# Side-chain substitutions in a minibinder against ribosomal protein uL29

A phenylalanine on a helix of the target, bacterial large ribosomal subunit protein uL29, lay at the centre of the site, flanked by a second phenylalanine and several basic residues.

Target sequence: MKAEELRGKSPDQLRDQLVALKKEAFNLRFQAATNQLENTARMRVVRRDAARVLTILNQKAAEAAK

Starting minibinder, 83 residues: SAEVARLRRLALRLVAKFISGGELKILAKGLRLLEGTEIEKKTAKVLIKAASSPDKKAAKALIKKIVKLFSEFIAEVEEDLNQ

Co-folded model of the target and the binder:
Amino acid sequence: MKAEELRGKSPDQLRDQLVALKKEAFNLRFQAATNQLENTARMRVVRRDAARVLTILNQKAAEAAK
Amino acid sequence: SAEVARLRRLALRLVAKFISGGELKILAKGLRLLEGTEIEKKTAKVLIKAASSPDKKAAKALIKKIVKLFSEFIAEVEEDLNQ
């Protein structure tokens, strides 16, 4: 997911996106722990997207505080 | 759904004998955060299957591993995401 797309979202939409990404990250870790098929490429994408969402959410919070 | 809620309650009842009360609270909280998802249903079924296994040592080990995953998940959600 591109940073420009995320910057167009509201703080509430970004928080919802972050929660969804954390649930998917749990699902992927659960699959690994229970000897199901692992998807390491998907885990990397989820981690990167979560980091981007959090960064942009923090930037928006900082701008709102000005 | 009513089915998933029954699975969640059954899973928590059955695993209680393998783990501490604190660990049970972690599982309960994690399952509530996943409420309404297929992940909740899948996790509850795995816990029920583990708790019903004749290999009690392997069951305890798997249940404790899942407790650890939920502990990490809860921390990630509550500090950054829960509004």

The structures and binding effects described here, however plausible, were computed and not measured.

In the starting model, that central residue, target Phe26, met binder Leu34 from helix 2, Ile39 from helix 3, and Leu69, Phe70 and Phe73 from helix 4. Target Phe30 lay against binder helices 3 and 4, and target Arg29 formed a salt bridge with binder Glu76. In each round, a script made substitutions in the best design so far, called the reference.

## 1. Leu62 to Met

Leu62 to Met was expected to leave the strength of the complex about unchanged. In helix 4, leucine had only grazed target Ala33 and Thr34, whereas the longer methionine rested against Thr34. This closer contact at the edge of the site brought no evident benefit, and the reference stood.

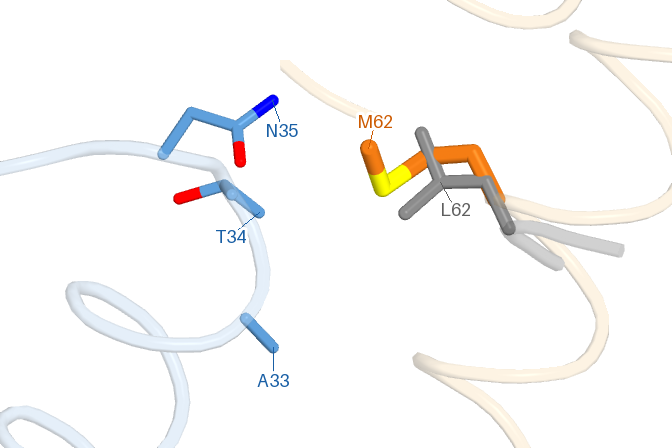
Leu62 to Met near target Ala33, Thr34 and Asn35, with the old side chain gray, the new one orange and target residues blue. Only one of the repeated predictions is pictured each time, with dashes for its possible hydrogen bonds; the text follows the consensus of the predictions, so the two can differ.

## 2. Leu33 to Pro

In the predictions, Leu33 to Pro appeared to compromise binding. This helix 2 position went from brushing target Lys23 to making a backbone hydrogen bond with it. However, binder Ile39, Lys42 and Leu69 lost their packing against target Lys23, Phe30 and Phe26, respectively. Proline lacks the amide hydrogen that a helix needs and may have distorted the binding face. It was dropped.

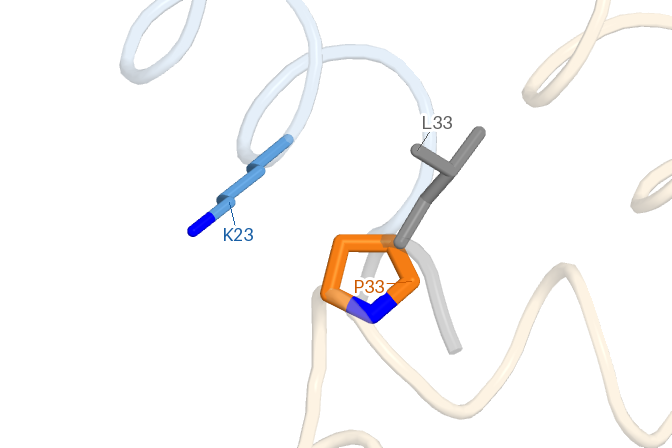
Leu33 to Pro beside target Lys23.

## 3. Leu34 to Tyr, Ile66 to Tyr, Leu69 to Trp

Relative to the reference, the variant with Leu34 to Tyr, Ile66 to Tyr and Leu69 to Trp was predicted to bind far worse. The original residues had together covered target Lys23, Phe26, Arg29 and Phe30, but the variant could not be placed reliably on the target and was discarded. The larger rings may have crowded the interface, although none was tested alone.

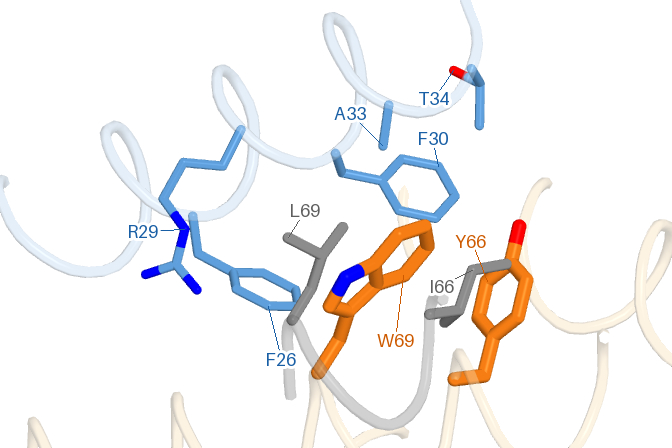
Leu69 to Trp and Ile66 to Tyr with target Phe26, Arg29, Phe30, Ala33 and Thr34.

## 4. Thr43 to Val

Thr43 to Val was expected to strengthen the complex. Threonine in helix 3 had contacted only target Phe30, while valine reached both Phe26 and Phe30. Exchanging a hydroxyl for a methyl preserves the branched shape and probably suited these nonpolar rings better. Although binder Lys42 lost its packing against Phe30, the variant became the reference.

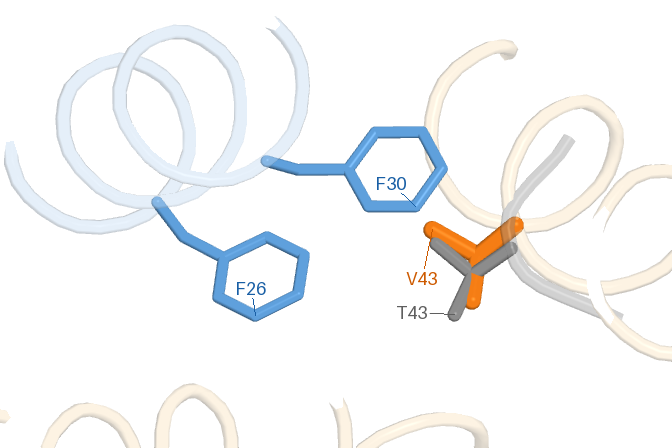
Thr43 to Val beside target Phe26 and Phe30.

## 5. Leu62 to Gln, Phe70 to Lys, Phe73 to Met

As modelled, Leu62 to Gln, Phe70 to Lys and Phe73 to Met appeared to compromise binding severely. Both helix 4 phenylalanines had lain against target Phe26, with Phe73 also meeting target Lys22 and Lys23, while Leu62 was peripheral. No dependable binding geometry emerged, and the set was rejected. A charge in the aromatic core was a plausible cause, though its effect was not isolated.

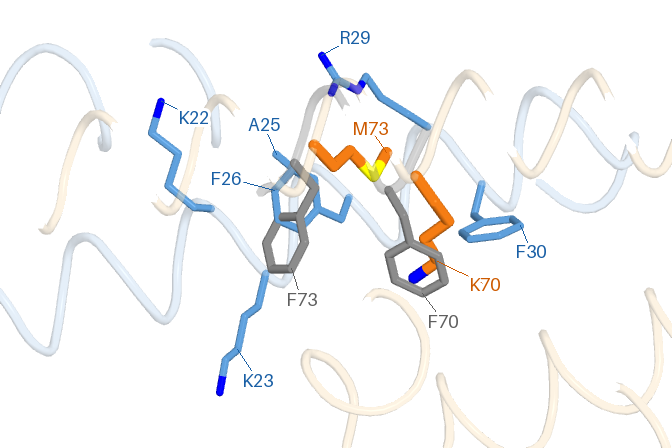
Phe73 to Met and Phe70 to Lys near target Lys22, Lys23, Phe26 and Phe30.

## 6. Leu33 to Lys, Leu34 to Phe, Phe73 to Leu

With Leu33 to Lys, Leu34 to Phe and Phe73 to Leu, predicted binding was about the same as for the reference. Lys33 kept a backbone hydrogen bond to target Lys23, and Phe34 still met target Lys23 and Phe26. Leu73 held target Lys22 and Phe26 but, like binder Ile39, lost Lys23. Binder Val46 and Leu81 gained contact with target Thr34 and Arg15, respectively. Preserved hydrophobic cover over Phe26 may explain the tolerance. The reference stayed.

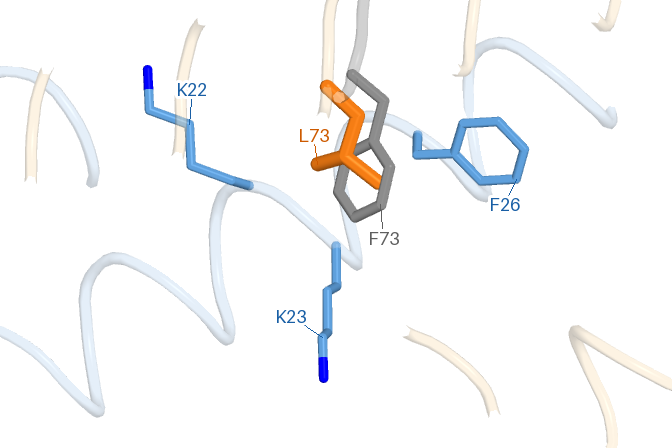
Phe73 to Leu with target Lys22, Lys23 and Phe26.

## 7. Asp80 to Arg

Asp80 to Arg was expected to make little difference to the complex. Late in helix 4, arginine retained the contact with target Leu18 but gave up the salt bridge to target Lys22. That ion pair therefore seemed to contribute little in this design. Aspartate was retained.

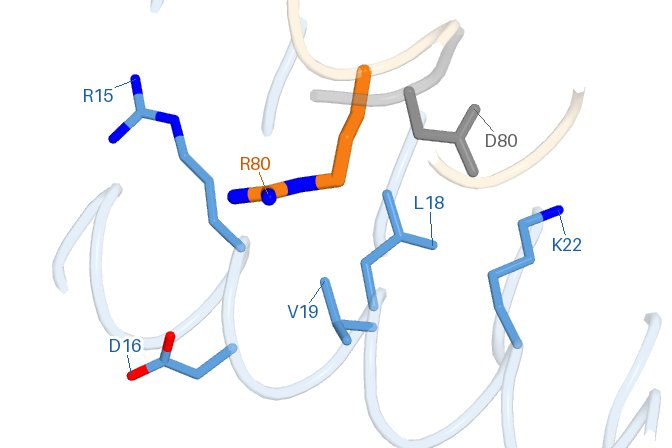
Asp80 to Arg near target Arg15, Leu18, Val19 and Lys22.

## 8. Phe70 to Tyr

In the computation, Phe70 to Tyr appeared to weaken binding greatly. Either ring lay against target Phe26, and binder Asp80 merely shifted from target Leu18 to Leu54, so the contacts did not explain the loss. The added hydroxyl may have been costly to bury in a nonpolar core. Phenylalanine stayed.

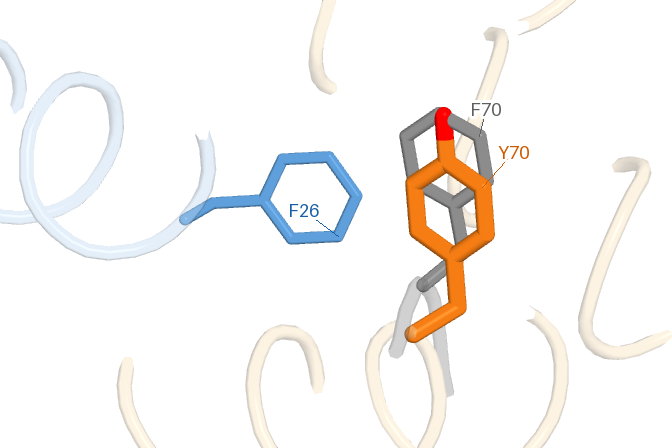
Phe70 to Tyr beside target Phe26.

## 9. Glu76 to Asp

Compared with the reference, the Glu76 to Asp variant was predicted to bind better. Glutamate in helix 4 had touched target Lys22 while pairing with target Arg29. The shorter aspartate kept the Lys22 contact and moved its salt bridge there too. Binder Val77 and Asp80 also settled against Lys22, Asp80 left target Leu18, and binder Leu81 reached target Arg15. The shorter acid probably let this end of the helix seat more closely, and it was carried forward.

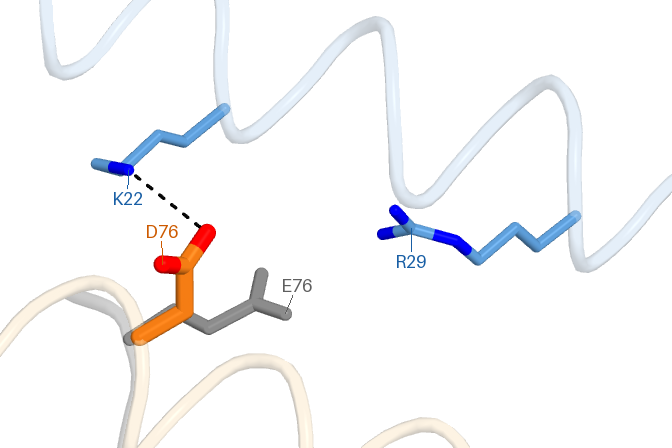
Glu76 to Asp with target Lys22 and Arg29.

## 10. Gln83 to Tyr

Gln83 to Tyr was expected to leave the complex about as stable as before. Neither side chain made lasting contact with the target from the binder's terminal loop, so the ring apparently had nothing to engage. It was not adopted.

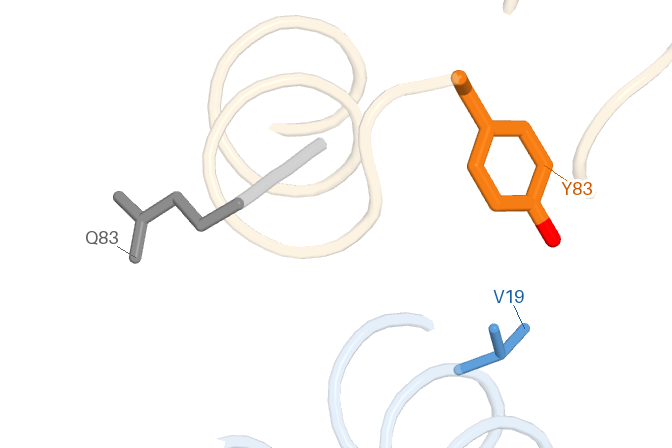
Gln83 to Tyr with target Val19, the old binder superimposed on the new pose.

## 11. Asp76 to Gln

According to the model, Asp76 to Gln appeared to impair binding. Glutamine still lay against target Lys22 and made a backbone hydrogen bond to it, but the neutral amide could not form the salt bridge. Binder Leu81 also lost target Arg15 and Leu18. Charge, short reach or both seemed to matter here, and Asp76 remained.

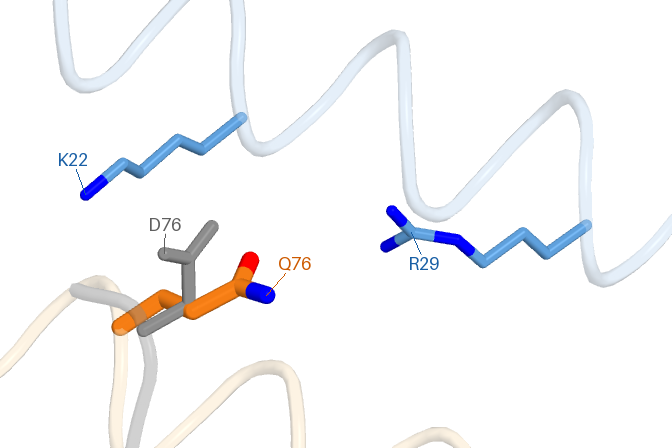
Asp76 to Gln with target Lys22 and Arg29.

## 12. Ile39 to His, Phe70 to Tyr, Asp80 to Trp

Against the reference, Ile39 to His, Phe70 to Tyr and Asp80 to Trp gave far worse predicted binding. Ile39 had contacted target Lys23, Phe26 and Asn27, Phe70 had met Phe26, and Asp80 had engaged target Lys22 and Leu54. The variant found no trustworthy position on the target and was discarded. Tyr70 had been very damaging alone and may have sufficed, leaving the other two substitutions unjudged.

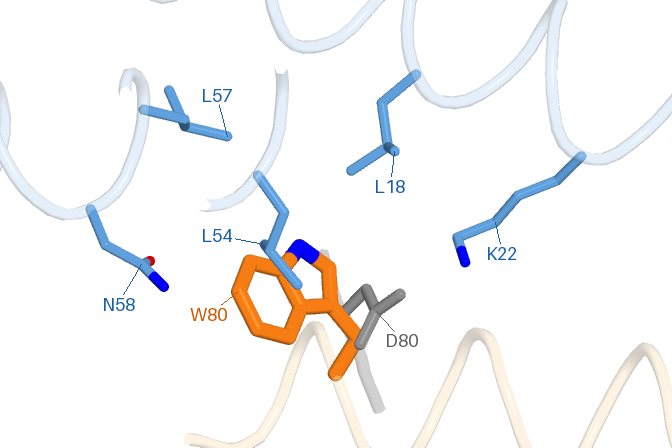
Asp80 to Trp near target Leu18, Lys22 and Leu54, the variant superimposed on the earlier design's pose.

## 13. Leu34 to Ile, Leu69 to Gln, Leu81 to Gln

Leu34 to Ile, Leu69 to Gln and Leu81 to Gln were together expected to weaken the complex. Ile34 only skimmed target Lys23 and Phe26. Gln69 kept target Phe26 and Arg29 and hydrogen-bonded to the latter, but lost target Phe30. Gln81 left the patch of target Arg15, Leu18 and Val19.

Elsewhere, gains included a salt bridge from binder Glu72 to Arg29, while packing against target Lys22 and Ala33 diminished. The new polar contacts apparently did not repay the lost nonpolar ones, and the set was rejected.

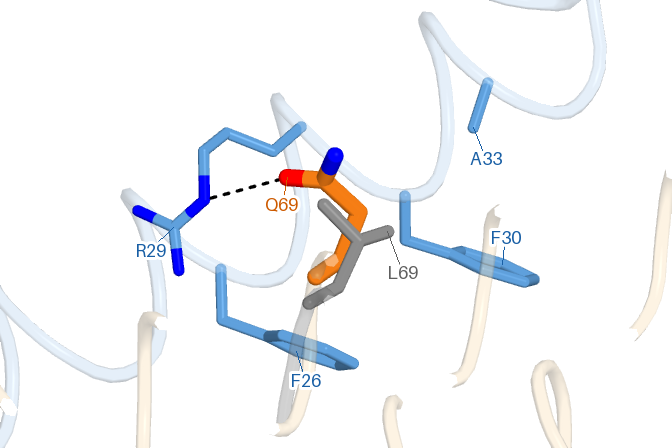
Leu69 to Gln with target Phe26, Arg29, Phe30 and Ala33.

## 14. Leu34 to Gln

In the predictions, Leu34 to Gln appeared to reduce binding. Glutamine stayed against target Lys23 but no longer covered target Phe26. A polar amide was probably a poor match for the rim of this hydrophobic patch, and leucine was kept.

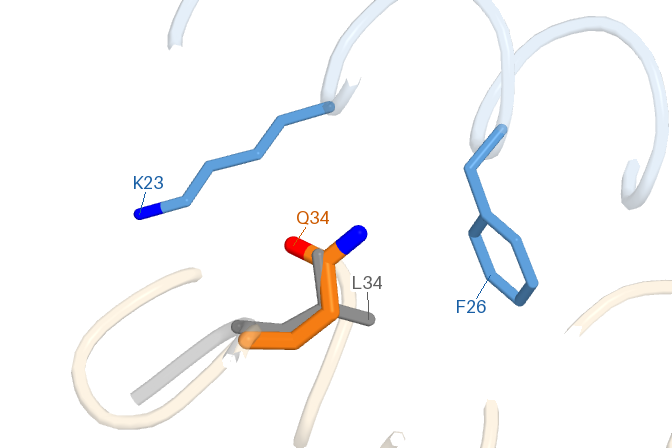
Leu34 to Gln beside target Lys23 and Phe26.

## 15. Ile39 to Thr, Lys42 to Gln, Leu62 to Met

Relative to the reference, the variant with Ile39 to Thr, Lys42 to Gln and Leu62 to Met was predicted to bind better. Thr39 gave up target Lys23, kept target Phe26 and Asn27, and added a hydrogen bond to Asn27. Gln42, also in helix 3, only brushed target Phe30, much as lysine had. Met62 rested on target Thr34, and binder Ile66 lost Phe30.

Threonine offers a methyl for packing and a hydroxyl for a neighbouring amide, making it a plausible contributor, and Met62 alone had been neutral earlier. Still, the gain could be assigned only to the whole set, which entered the reference.

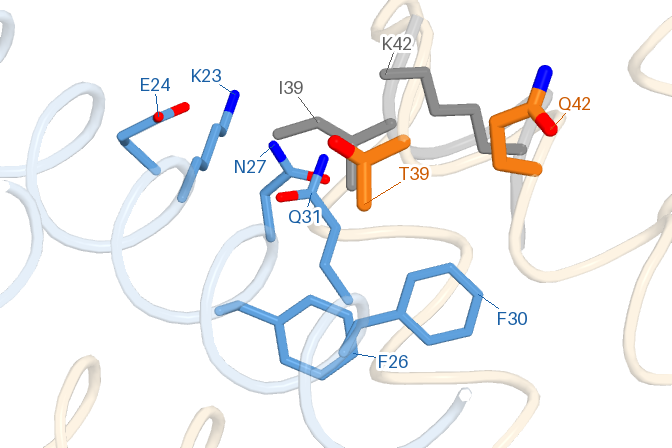
Ile39 to Thr and Lys42 to Gln near target Lys23, Phe26, Asn27, Phe30 and Gln31.

## 16. Leu33 to Ile, Ala75 to Arg, Leu81 to Arg

Leu33 to Ile, Ala75 to Arg and Leu81 to Arg were expected to loosen the complex. Ile33 made a backbone hydrogen bond to target Lys23, and position 75 remained out of contact. Arg81 lost target Arg15, Leu18 and Val19, and binder Asp80 ceased packing against target Lys22 and Leu54. A positive charge probably suited this partly nonpolar, partly basic patch poorly, although it was not tested alone. None of the substitutions was kept.

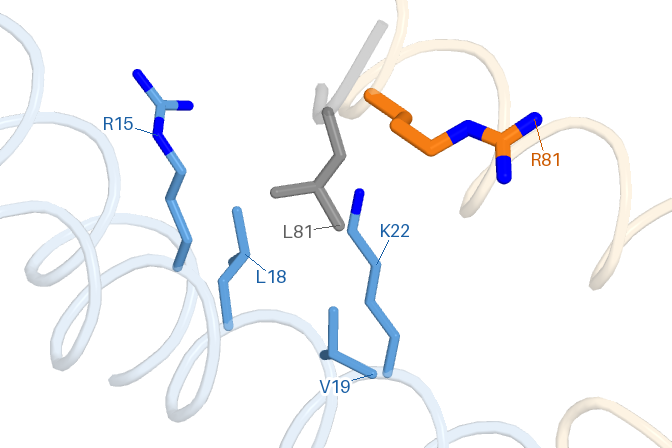
Leu81 to Arg with target Arg15, Leu18, Val19 and Lys22.

## 17. Leu34 to Val, Val46 to His, Lys65 to Arg

As computed, Leu34 to Val, Val46 to His and Lys65 to Arg appeared neutral for binding. The smaller Val34 lost target Phe26 and scarcely reached target Lys23. His46 kept target Phe30 and Thr34, Arg65 added a hydrogen bond to the backbone of target Ala33, and binder Ile66 regained Phe30. Gains may have offset losses, or nonpolar character at position 34 may have mattered more than reach. The reference was unchanged.

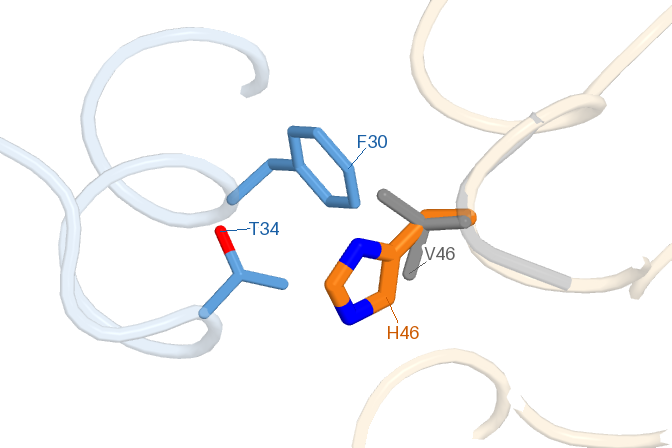
Val46 to His beside target Phe30 and Thr34.

## 18. Leu33 to Ile, Ser52 to Asn, Asp76 to Glu

With Leu33 to Ile, Ser52 to Asn and Asp76 to Glu, predicted binding fell below that of the reference. Ile33 again made a backbone hydrogen bond to target Lys23, and position 52 in helix 3 stayed clear of the target. Glu76 left target Lys22 to pair with target Arg29, and, among other shifts, binder Val77 lost Lys22. This partial reversal of round 9 pointed to the longer acid as the likely cause, and the set was dropped.

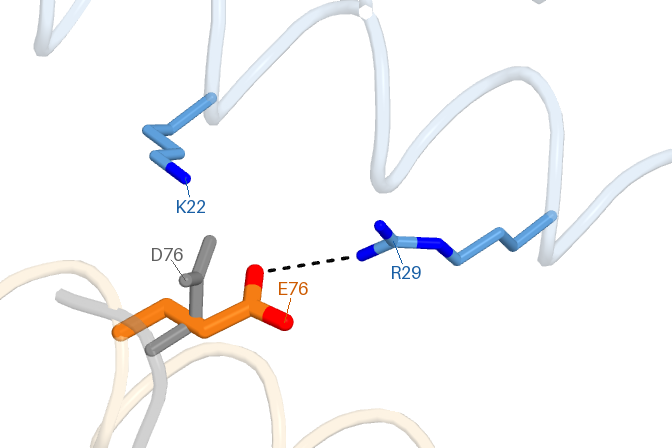
Asp76 to Glu with target Lys22 and Arg29.

## The final design

The best design came from round 15 and was predicted to bind far better than the start, with a confidently modelled interface. It carried Ile39 to Thr, Lys42 to Gln, Thr43 to Val, Leu62 to Met and Glu76 to Asp.

Final sequence: SAEVARLRRLALRLVAKFISGGELKILAKGLRLLEGTETEKQVAKVLIKAASSPDKKAAKAMIKKIVKLFSEFIADVEEDLNQ

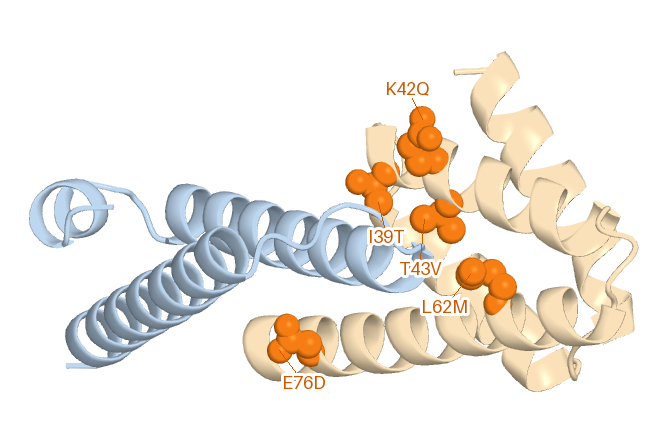
The final complex, with the target pale blue, the binder pale orange and side chains that differ from the start as orange spheres.

## What this target wants from a binder

The predictions favored a nonpolar cradle for target Phe26 and Phe30, built from binder Leu34, Val43, Val46, Leu69, Phe70 and Phe73. Valine was preferred to threonine at 43, and phenylalanine strongly to tyrosine at 70, suggesting that hydroxyls should stay out of this core. Positions 34 and 73 tolerated some hydrophobic exchanges in combination.

Around the core, the predictions favored a short acid at binder position 76 to pair with target Lys22. With less certainty, since the evidence came from combined substitutions, they favored binder Thr39 beside target Asn27 and binder Leu81 against target Arg15, Leu18 and Val19. They disfavored proline at binder position 33 and glutamine at 34 or 76, as well as combinations that put several larger rings or a charge in the core, or a polar residue at 81.